Designing an antibody Fv against Dechloromonas bacteriohemerythrin

A lone tryptophan stands out at this largely helical site on Dechloromonas bacteriohemerythrin, among two phenylalanines, a loop tyrosine and several acidic side chains.

Target: MTEQVVVPLTGIEEIDQQHTQLVKCLDDLQDYIGSSYGFAAGFTALNTLMDYTRFHFAFEEQLLGQWNYPHLDNHIAEHKAIADDVAALWDGIEAGQEIDEKMVQTIRGWILDHIKAEDLQYANFLADSALP

Starting Fv: VH: EVQLQESGPSLVKPSQTLSLTCSVTGDFIRINLWSWIRKFPGNKLEYMGYILDPRRIYYHPSLKSRISITRDTSKNQYYLQLNSVTTEDTATYYCASFLGTVWGAGTTVTVSS VL: DIVLTQSPATLSVTPGDSVSLSCRASQSVHKYFHWYQQKSHESPRLLIKYASTRLSGIPSRFSGSGSGTDFTLSINSVETEDFGMYFCQQVYDDVLTFGGGTKLEIK

This is the structural model for those sequences.
């Protein structure tokens, strides 16, 4: 299933650029499914997504800390929950589990739901707080 | 960090079996995906194969009839066997992580009478 | 098998020059494509993964571009430490293959 993904803009340029790159990494992983790609292609796409997700989460946490976001602890907890879920999935792949459609959709859901629900919350706070 | 070291003979006679060991040190909490790559005289590289678990093993088609890659997780070691070698198998042999981010130092094997 | 053709086979340059190394695939590999460097007496070193993603610790003078069949590794202002062999690799197909290499040498 290939739904057109619309990620709401936060209004924070660097975050919106990183969200665009995350969606691209997710789309690359989705393109692996149902193709003649070898296992190496799928593994590379997944590893690239996971590396970029870690970078993005760290950037957000640093930014929100600089702005004294009042719900930072909750945001970090959501990041940790996703990281833990991804680590468990990675353990399965290293033990021989296939990279299949269900896995890709699970990862996609974790990341996109986080962006849509949690990242917009801090964007609204920062917009309200950015007045001179 | 993870470190890799190849070991085995530096000279093997034609028609014999080349046997190499890759010793892996560092964090082994997880099953890792490791590969064997060789570099011929003349600087040509060949990806020989990899192992993830007993069920996911890849061999280059040109080597499939005479290559075996195995592991012993209790020793943190991975093994390459190449049967019926010829002088054309003279190369530097590397073990490496699947993604190519970590490589051993390499071991040069000469196949000669 | 997917054949990777690197050109030129040898590239002679003076430190400070900017250079481009080419790799062409016999069929599309999309962006499932890597670049490696191997200096004399060293093991290969992954520079660029996924066509354009530079690994941590790789100097910013290295960059990769391209997708599909045509890929380029660019080195902006070559330093003396950059001389050696450069290999491309495709990871699209189950039969993993390398290019024949480009030797970057001092003029």
């Amino acid at each position: 299933m290939t739904e057109q993904v619309v990620v709401p803009l936060t209004g924070i340029e660097e975050i919106d650029q990183q969200h665009t790159q995350l969606v691209k990494c997710l789309d690359d992983l989705q393109d692996y499914i149902g193709s003649s790609y070898g296992f190496a292609a799928g593994f590379t796409a997944l590893n690239t997504l996971m590396d970029y997700t870690r970078f993005h989460f760290a950037f957000e946490e640093q930014l929100l800390g600089q702005w004294n976001y009042p719900h930072l602890d909750n945001h970090i907890a959501e990041h940790k929950a996703i990281a833990d879920d991804v680590a468990a999935l990675w353990d399965g792949i290293e033990a021989g589990q296939e990279i299949d459609e269900k896995m890709v959709q699970t990862i996609r859901g974790w990341i996109l739901d986080h962006i849509k629900a949690e990242d917009l919350q801090y964007a609204n706070f920062l917009a309200d707080s950015a007045l001179p | 960090e993870v470190q890799l070291q190849e070991s085995g003979p530096s000279l093997v006679k034609p028609s014999q079996t080349l046997s190499l060991t890759c010793s892996v040190t560092g964090d082994f909490i997880r099953i890792n995906l490791w590969s064997w790559i060789r570099k011929f005289p003349g600087n040509k590289l060949e990806y020989m194969g990899y192992i993830l678990d007993p069920r996911r093993i890849y061999y280059h088609p040109s080597l499939k009839s005479r290559i075996s890659i195995t592991r012993d997780t209790s020793k943190n070691q991975y093994y390459l066997q190449l049967n019926s070698v010829t002088t054309e198998d003279t190369a530097t042999y590397y073990c490496a992580s699947f993604l190519g981010t970590v490589w051993g130092a390499g071991t040069t094997v000469t196949v000669s009478s | 098998d997917i054949v990777l053709t690197q050109s030129p086979a040898t590239l002679s340059v003076t430190p400070g020059d900017s250079v481009s190394l080419s790799c062409r695939a016999s069929q599309s590999v999309h962006k499932y494509f890597h670049w490696y460097q191997q200096k004399s007496h060293e093991s290969p070193r992954l520079l660029i993964k996924y066509a354009s993603t530079r690994l941590s610790g790789i100097p910013s003078r290295f960059s990769g571009s391209g997708s599909g069949t045509d890929f380029t590794l660019s080195i902006n202002s070559v330093e003396t430490e950059d001389f050696g062999m450069y290999f491309c690799q495709q990871v699209y197909d189950d039969v993993l293959t390398f290019g024949g290499g480009t030797k970057l040498e001092i003029k």

All structures and outcomes here come from computer prediction rather than experiment. Antibody residues are marked VH or VL and numbered sequentially along each chain; unmarked residues belong to the target.

Q: What happens with arginine in place of VH Leu52, serine in place of VH Leu99 and tryptophan in place of VL Tyr92?

A: This variant greatly underperforms the starting design in silico. Originally, VH Leu52 rests against Phe39 and Glu94, VH Leu99 against Phe43 and Asn47, and VL Tyr92 against Tyr37. The variant cannot be placed reliably, so its contacts are unknown.

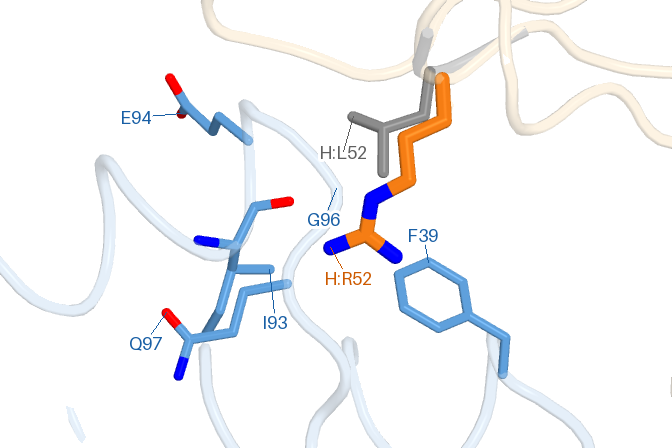
Arginine in place of VH Leu52 is overlaid on the earlier pose near Phe39 and Glu94, with the old side chain gray, the new orange and the target blue. Throughout, dashed lines are the polar contacts of just the one model drawn; the discussion ignores those that don't recur across predictions.

Q: What about phenylalanine in place of VH Leu52 alone?

A: It underperforms in silico, and the start remains the working design. No dependable binding geometry emerges, though this CDR-H2 position beside Phe39 may lack room for a ring.

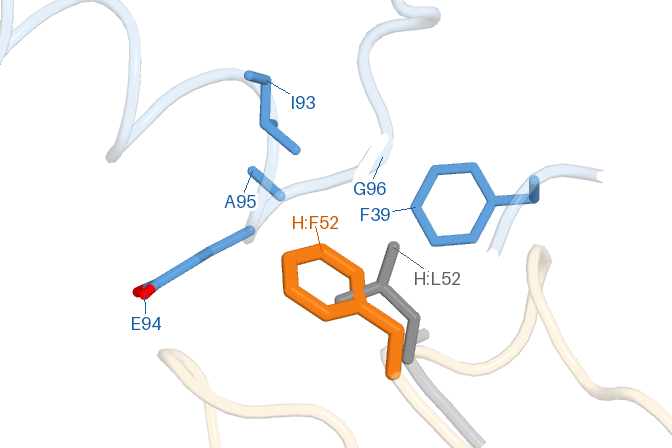
Phenylalanine in place of VH Leu52 is overlaid on the earlier pose near Phe39 and Glu94.

Q: How do asparagine in place of VH Asp53, leucine in place of VL Tyr92 and serine in place of VL Asp93 fare?

A: The variant outperforms the start in silico and becomes the working design. VH Asn53 hydrogen-bonds to the backbone of Ile93 and Glu94, whereas aspartate only grazes Ala95 and Gly96. In CDR-L3, VL Leu92 preserves the Tyr37 packing and Gly38 backbone bond, while VL Ser93 hardly reaches the target. A neutral hydrogen-bond donor plausibly suits the acidic surroundings of Glu94, but no mutation can be credited alone.

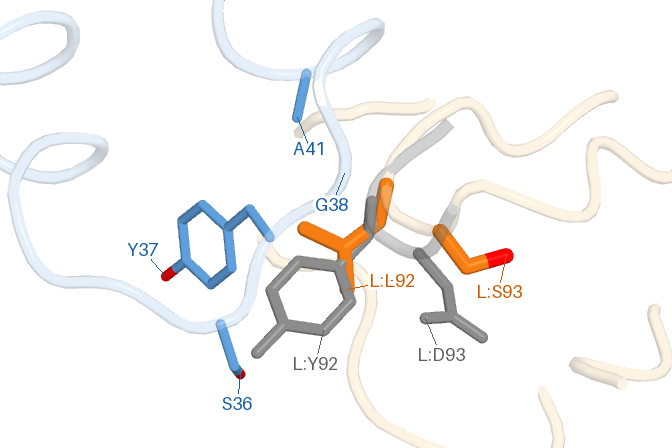
Leucine in place of VL Tyr92 and serine in place of VL Asp93 appear near Tyr37 and Gly38.

Q: What follows from aspartate in place of VH Thr101 and tyrosine in place of VL Val91?

A: The pair outperforms the working design in silico, and both are kept. VL Val91 contacts Thr44 and makes a backbone hydrogen bond with Ala41; tyrosine instead lies against Ala40 and Thr44, perhaps covering these small side chains better. Neither residue at VH 101 makes lasting contact, and salt bridges to Asp51 and Asp91 disappear elsewhere.

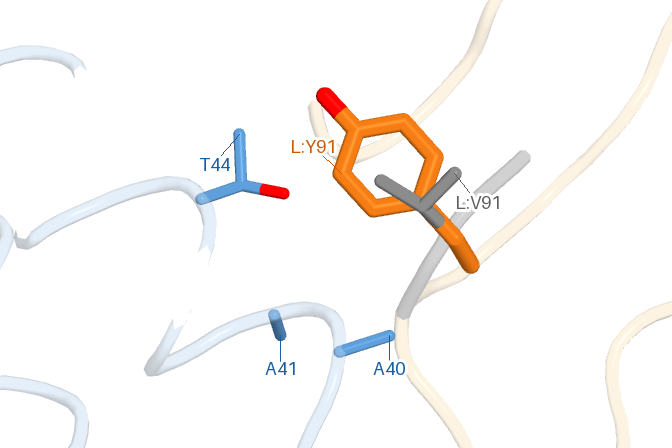
Tyrosine in place of VL Val91 is shown with Ala40, Ala41 and Thr44.

Q: What does leucine in place of VH Asn32 do?

A: In silico, it underperforms by a wide margin. Asparagine only brushes Phe43, while leucine packs against Phe43 and Trp90. However, its CDR-H1 neighbour VH Ile31 loses both of these and Glu94, suggesting competition for one hydrophobic patch.

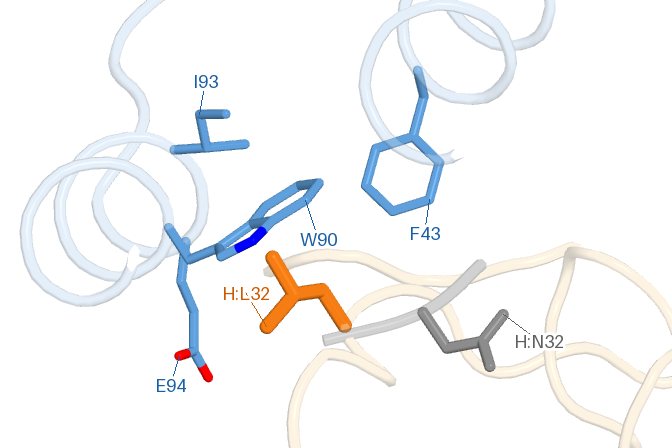
Leucine in place of VH Asn32 appears near Phe43 and Trp90.

Q: And serine in place of VH Tyr58?

A: This variant outperforms in silico and becomes the working design. Neither side chain at this CDR-H2 position steadily touches the target, so the effect is probably indirect. Elsewhere, VH Ile31 gains contact with Asp91, VH Leu52 with Ile93 and VH Leu99 with Trp90.

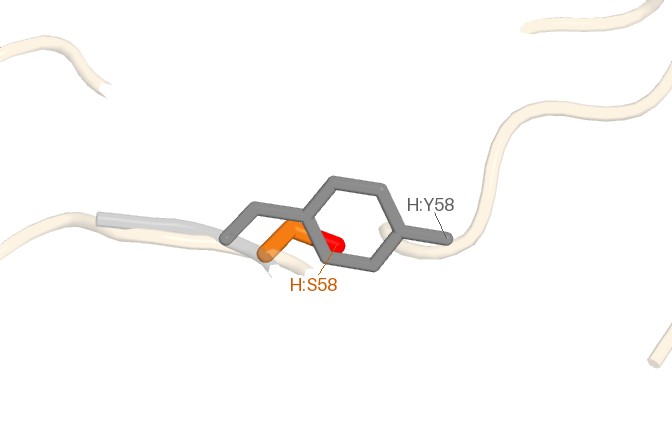
Serine in place of VH Tyr58 has no target residue near enough to draw.

Q: What comes of glutamine in place of VH Ile31, phenylalanine in place of VL Tyr50 and leucine in place of VL Tyr91?

A: The combination underperforms heavily in silico. VH Ile31's packing against Phe43, Trp90, Asp91 and Glu94 gives way to a backbone hydrogen bond to Trp90. VL Phe50 trades the Asp28 hydrogen bond for packing, and VL Leu91 leaves Ala40 and Thr44 for a backbone bond with Ala41. Reduced nonpolar contact at VH 31 and VL 91 may contribute.

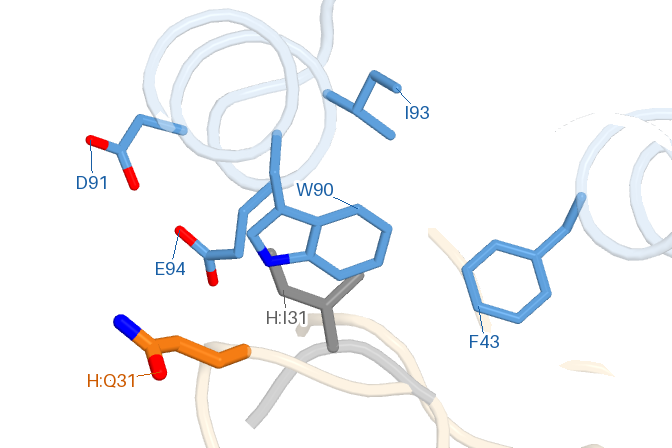
Glutamine in place of VH Ile31 is shown with Phe43, Trp90 and Glu94.

Q: How about histidine in place of VH Phe98, tyrosine in place of VL Leu92 and isoleucine in place of VL Leu96?

A: Together they greatly underperform in silico. VH Phe98 skims Thr44, whereas histidine meets Phe43 and hydrogen-bonds to Asn47. Both VL positions keep their contacts. These local changes do not explain the result, although VH Leu33 loses Phe39 and VH Leu52 loses Ile93.

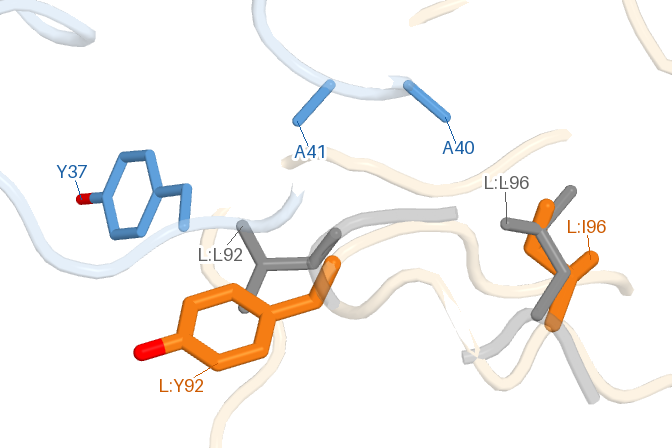
Tyrosine in place of VL Leu92 and isoleucine in place of VL Leu96 appear near Tyr37 and Ala40.

Q: What happens with phenylalanine in place of VH Leu33 and valine in place of VL Tyr91?

A: The working design far outperforms this variant in silico. VH Phe33 retains Phe39 and Phe43 but loses Ala40. VL Val91 keeps Thr44 and regains the Ala41 backbone bond, yet also loses Ala40. A poorer fit around that alanine is possible, even though VH Phe98 now reaches it.

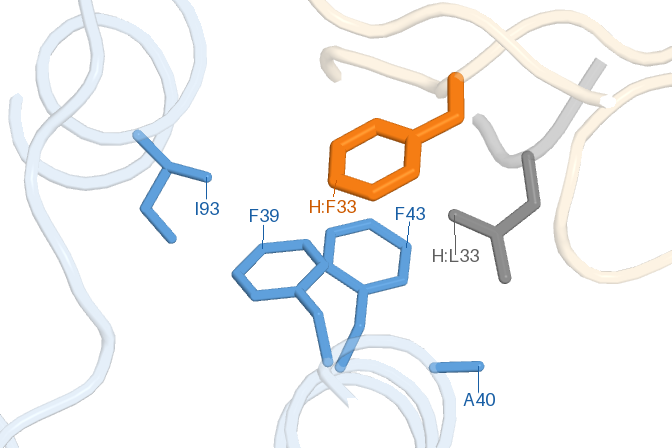
Phenylalanine in place of VH Leu33 is shown with Phe39, Ala40 and Phe43.

Q: How does arginine in place of VH Leu99 fare?

A: It underperforms in silico. This CDR-H3 leucine nestles against Phe43, Asn47 and Trp90, while arginine forms a salt bridge with Asp51. The charge pair apparently fails to repay the lost packing.

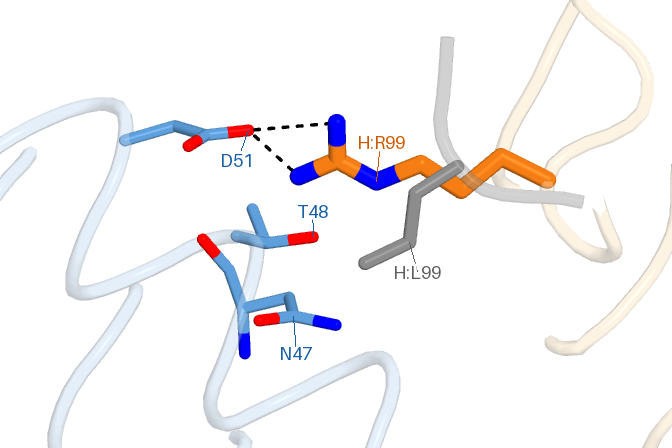
Arginine in place of VH Leu99 appears near Asn47 and Asp51, with the old binder overlaid on the new pose.

Q: What does glutamine in place of VL Tyr50 do?

A: The variant roughly matches the working design in silico and is not adopted. The CDR-L2 tyrosine's hydrogen bond to Asp28 goes, and glutamine only grazes Thr48. VL Lys31 forms a salt bridge with Asp28, which may compensate.

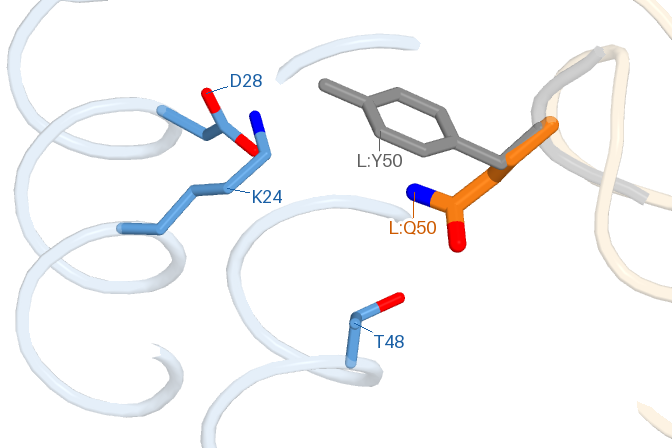
Glutamine in place of VL Tyr50 is shown with Lys24, Asp28 and Thr48.

Q: What about leucine in place of VH Ile31 and serine in place of VL His30?

A: In silico, the pair underperforms severely. VH Leu31 holds none of isoleucine's contacts, hinting that shape matters as well as hydrophobicity. The short VL Ser30 also gives up histidine's packing and hydrogen bond with Tyr37, so either mutation could be responsible.

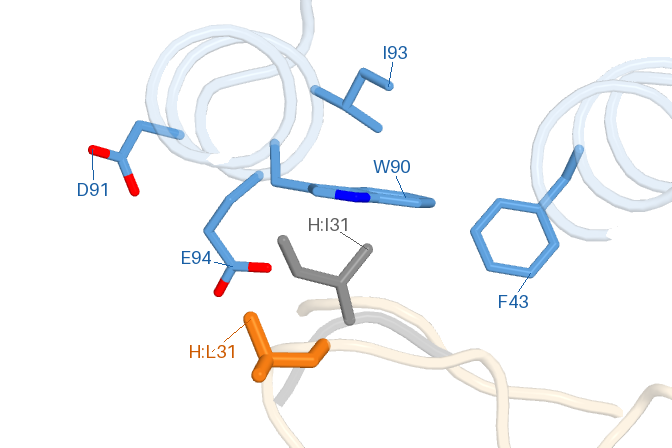
Leucine in place of VH Ile31 appears near Phe43 and Trp90.

Q: What follows from arginine in place of VH Leu52, tyrosine in place of VH Arg55 and asparagine in place of VL Tyr91?

A: This variant underperforms by a large margin in silico. VH Arg52 keeps Phe43 and pairs with Glu94 but loses Phe39 and Ile93. VH Tyr55 settles on Ala95 and Gly96, where arginine makes scant contact. VL Asn91 scarcely meets the target, and VH Ile31 leaves Phe43 and Trp90, so lost packing probably outweighs the gains.

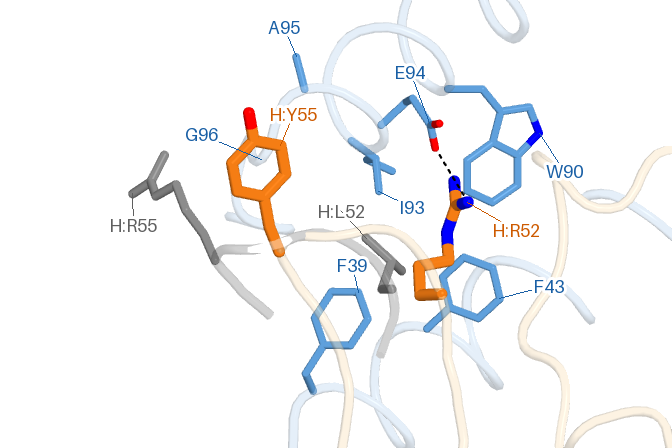
Arginine in place of VH Leu52 and tyrosine in place of VH Arg55 are shown with Phe39, Glu94 and Gly96.

Q: And leucine in place of VL Tyr91 alone?

A: It greatly underperforms in silico. Leucine merely brushes Ala40 and Thr44, where tyrosine packs, and VH contacts with Trp90, Asp91 and Ile93 are lost too. This isolated change suggests that the broad ring supplies a fit that smaller side chains cannot.

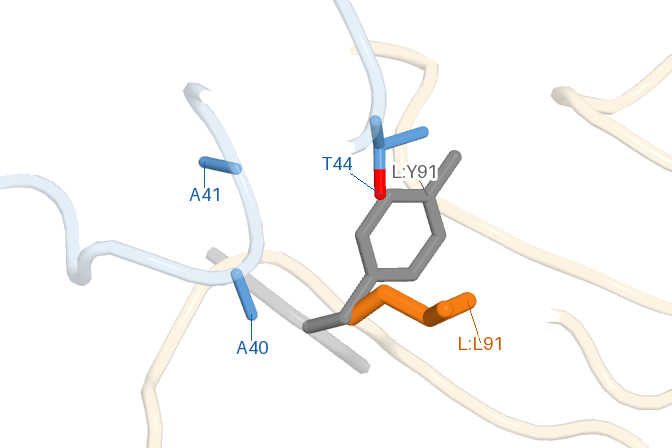
Leucine in place of VL Tyr91 appears near Ala40, Ala41 and Thr44.

Q: How does lysine in place of VL His30 fare?

A: Performance in silico is about level, and histidine stays. Lysine preserves this CDR-L1 position's packing and hydrogen bond with Tyr37. Its added salt bridge to Asp31 brings no evident predicted benefit.

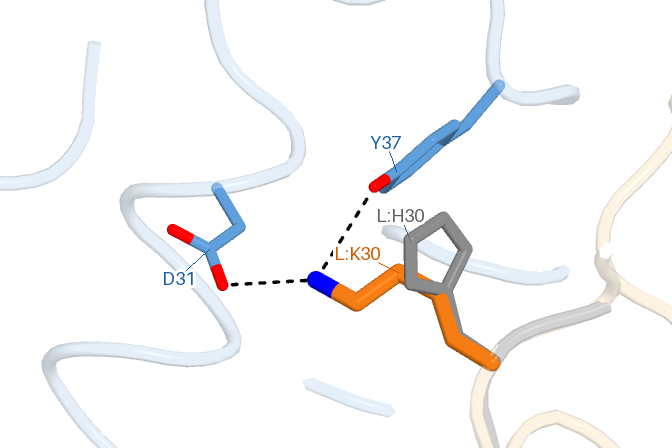
Lysine in place of VL His30 is shown with Asp31 and Tyr37.

Q: What comes of tyrosine in place of VH Ile31 and histidine in place of VH Leu99?

A: The pair underperforms in silico. VH Tyr31 hydrogen-bonds to Asp91, while VH His99 touches Thr44 and hydrogen-bonds to Asn47. Both positions give up Phe43 and Trp90, and polar bonds seem a poor substitute for covering those rings.

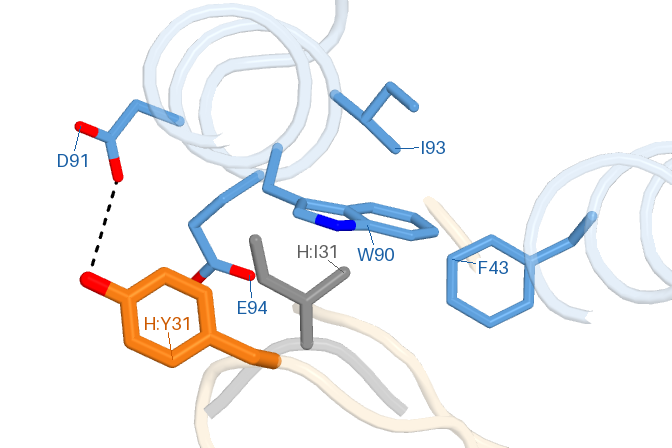
Tyrosine in place of VH Ile31 appears near Phe43, Trp90 and Asp91.

The best design carries VH Asn53, VH Ser58, VH Asp101, VL Tyr91, VL Leu92 and VL Ser93. It far outperforms the start in silico, with a confidently predicted interface.

Final Fv: VH: EVQLQESGPSLVKPSQTLSLTCSVTGDFIRINLWSWIRKFPGNKLEYMGYILNPRRISYHPSLKSRISITRDTSKNQYYLQLNSVTTEDTATYYCASFLGDVWGAGTTVTVSS VL: DIVLTQSPATLSVTPGDSVSLSCRASQSVHKYFHWYQQKSHESPRLLIKYASTRLSGIPSRFSGSGSGTDFTLSINSVETEDFGMYFCQQYLSDVLTFGGGTKLEIK

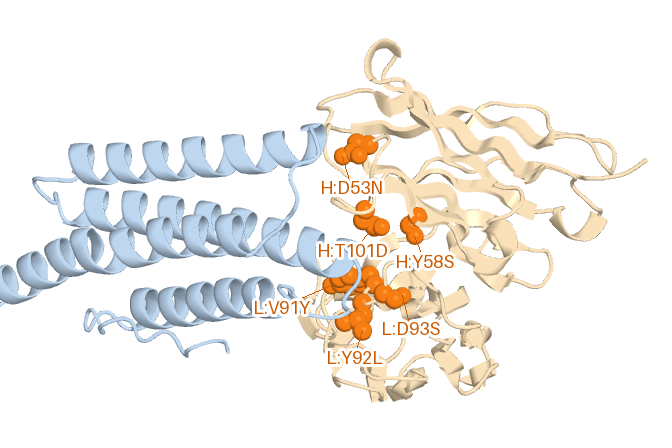
The final complex shows the target in pale blue, the binder in pale orange and the mutated side chains as orange spheres.

For this target, the predictions favor branched aliphatic side chains over the patch formed by Phe39, Phe43, Trp90 and Ile93: isoleucine at VH 31 and leucine at VH 33, VH 52 and VH 99. They also favor tyrosine at VL 91 against Ala40 and Thr44, and serine over tyrosine at VH 58, outside the contact surface. The evidence for VH 31 and VH 33 comes only from combined mutations.

Around that core, the favored design has a neutral hydrogen-bond donor at VH 53 and salt bridges from VH Arg56 to Glu98 and VH Arg71 to Glu94. VL His30, VL Tyr32 and VL Leu92 surround Tyr37, with lysine tolerated at VL 30, as is glutamine at VL 50. The predictions discourage shrinking VL Tyr91, enlarging VH Leu52, placing leucine at VH 32, or trading packing on the target's aromatic rings for a salt bridge or hydrogen bond.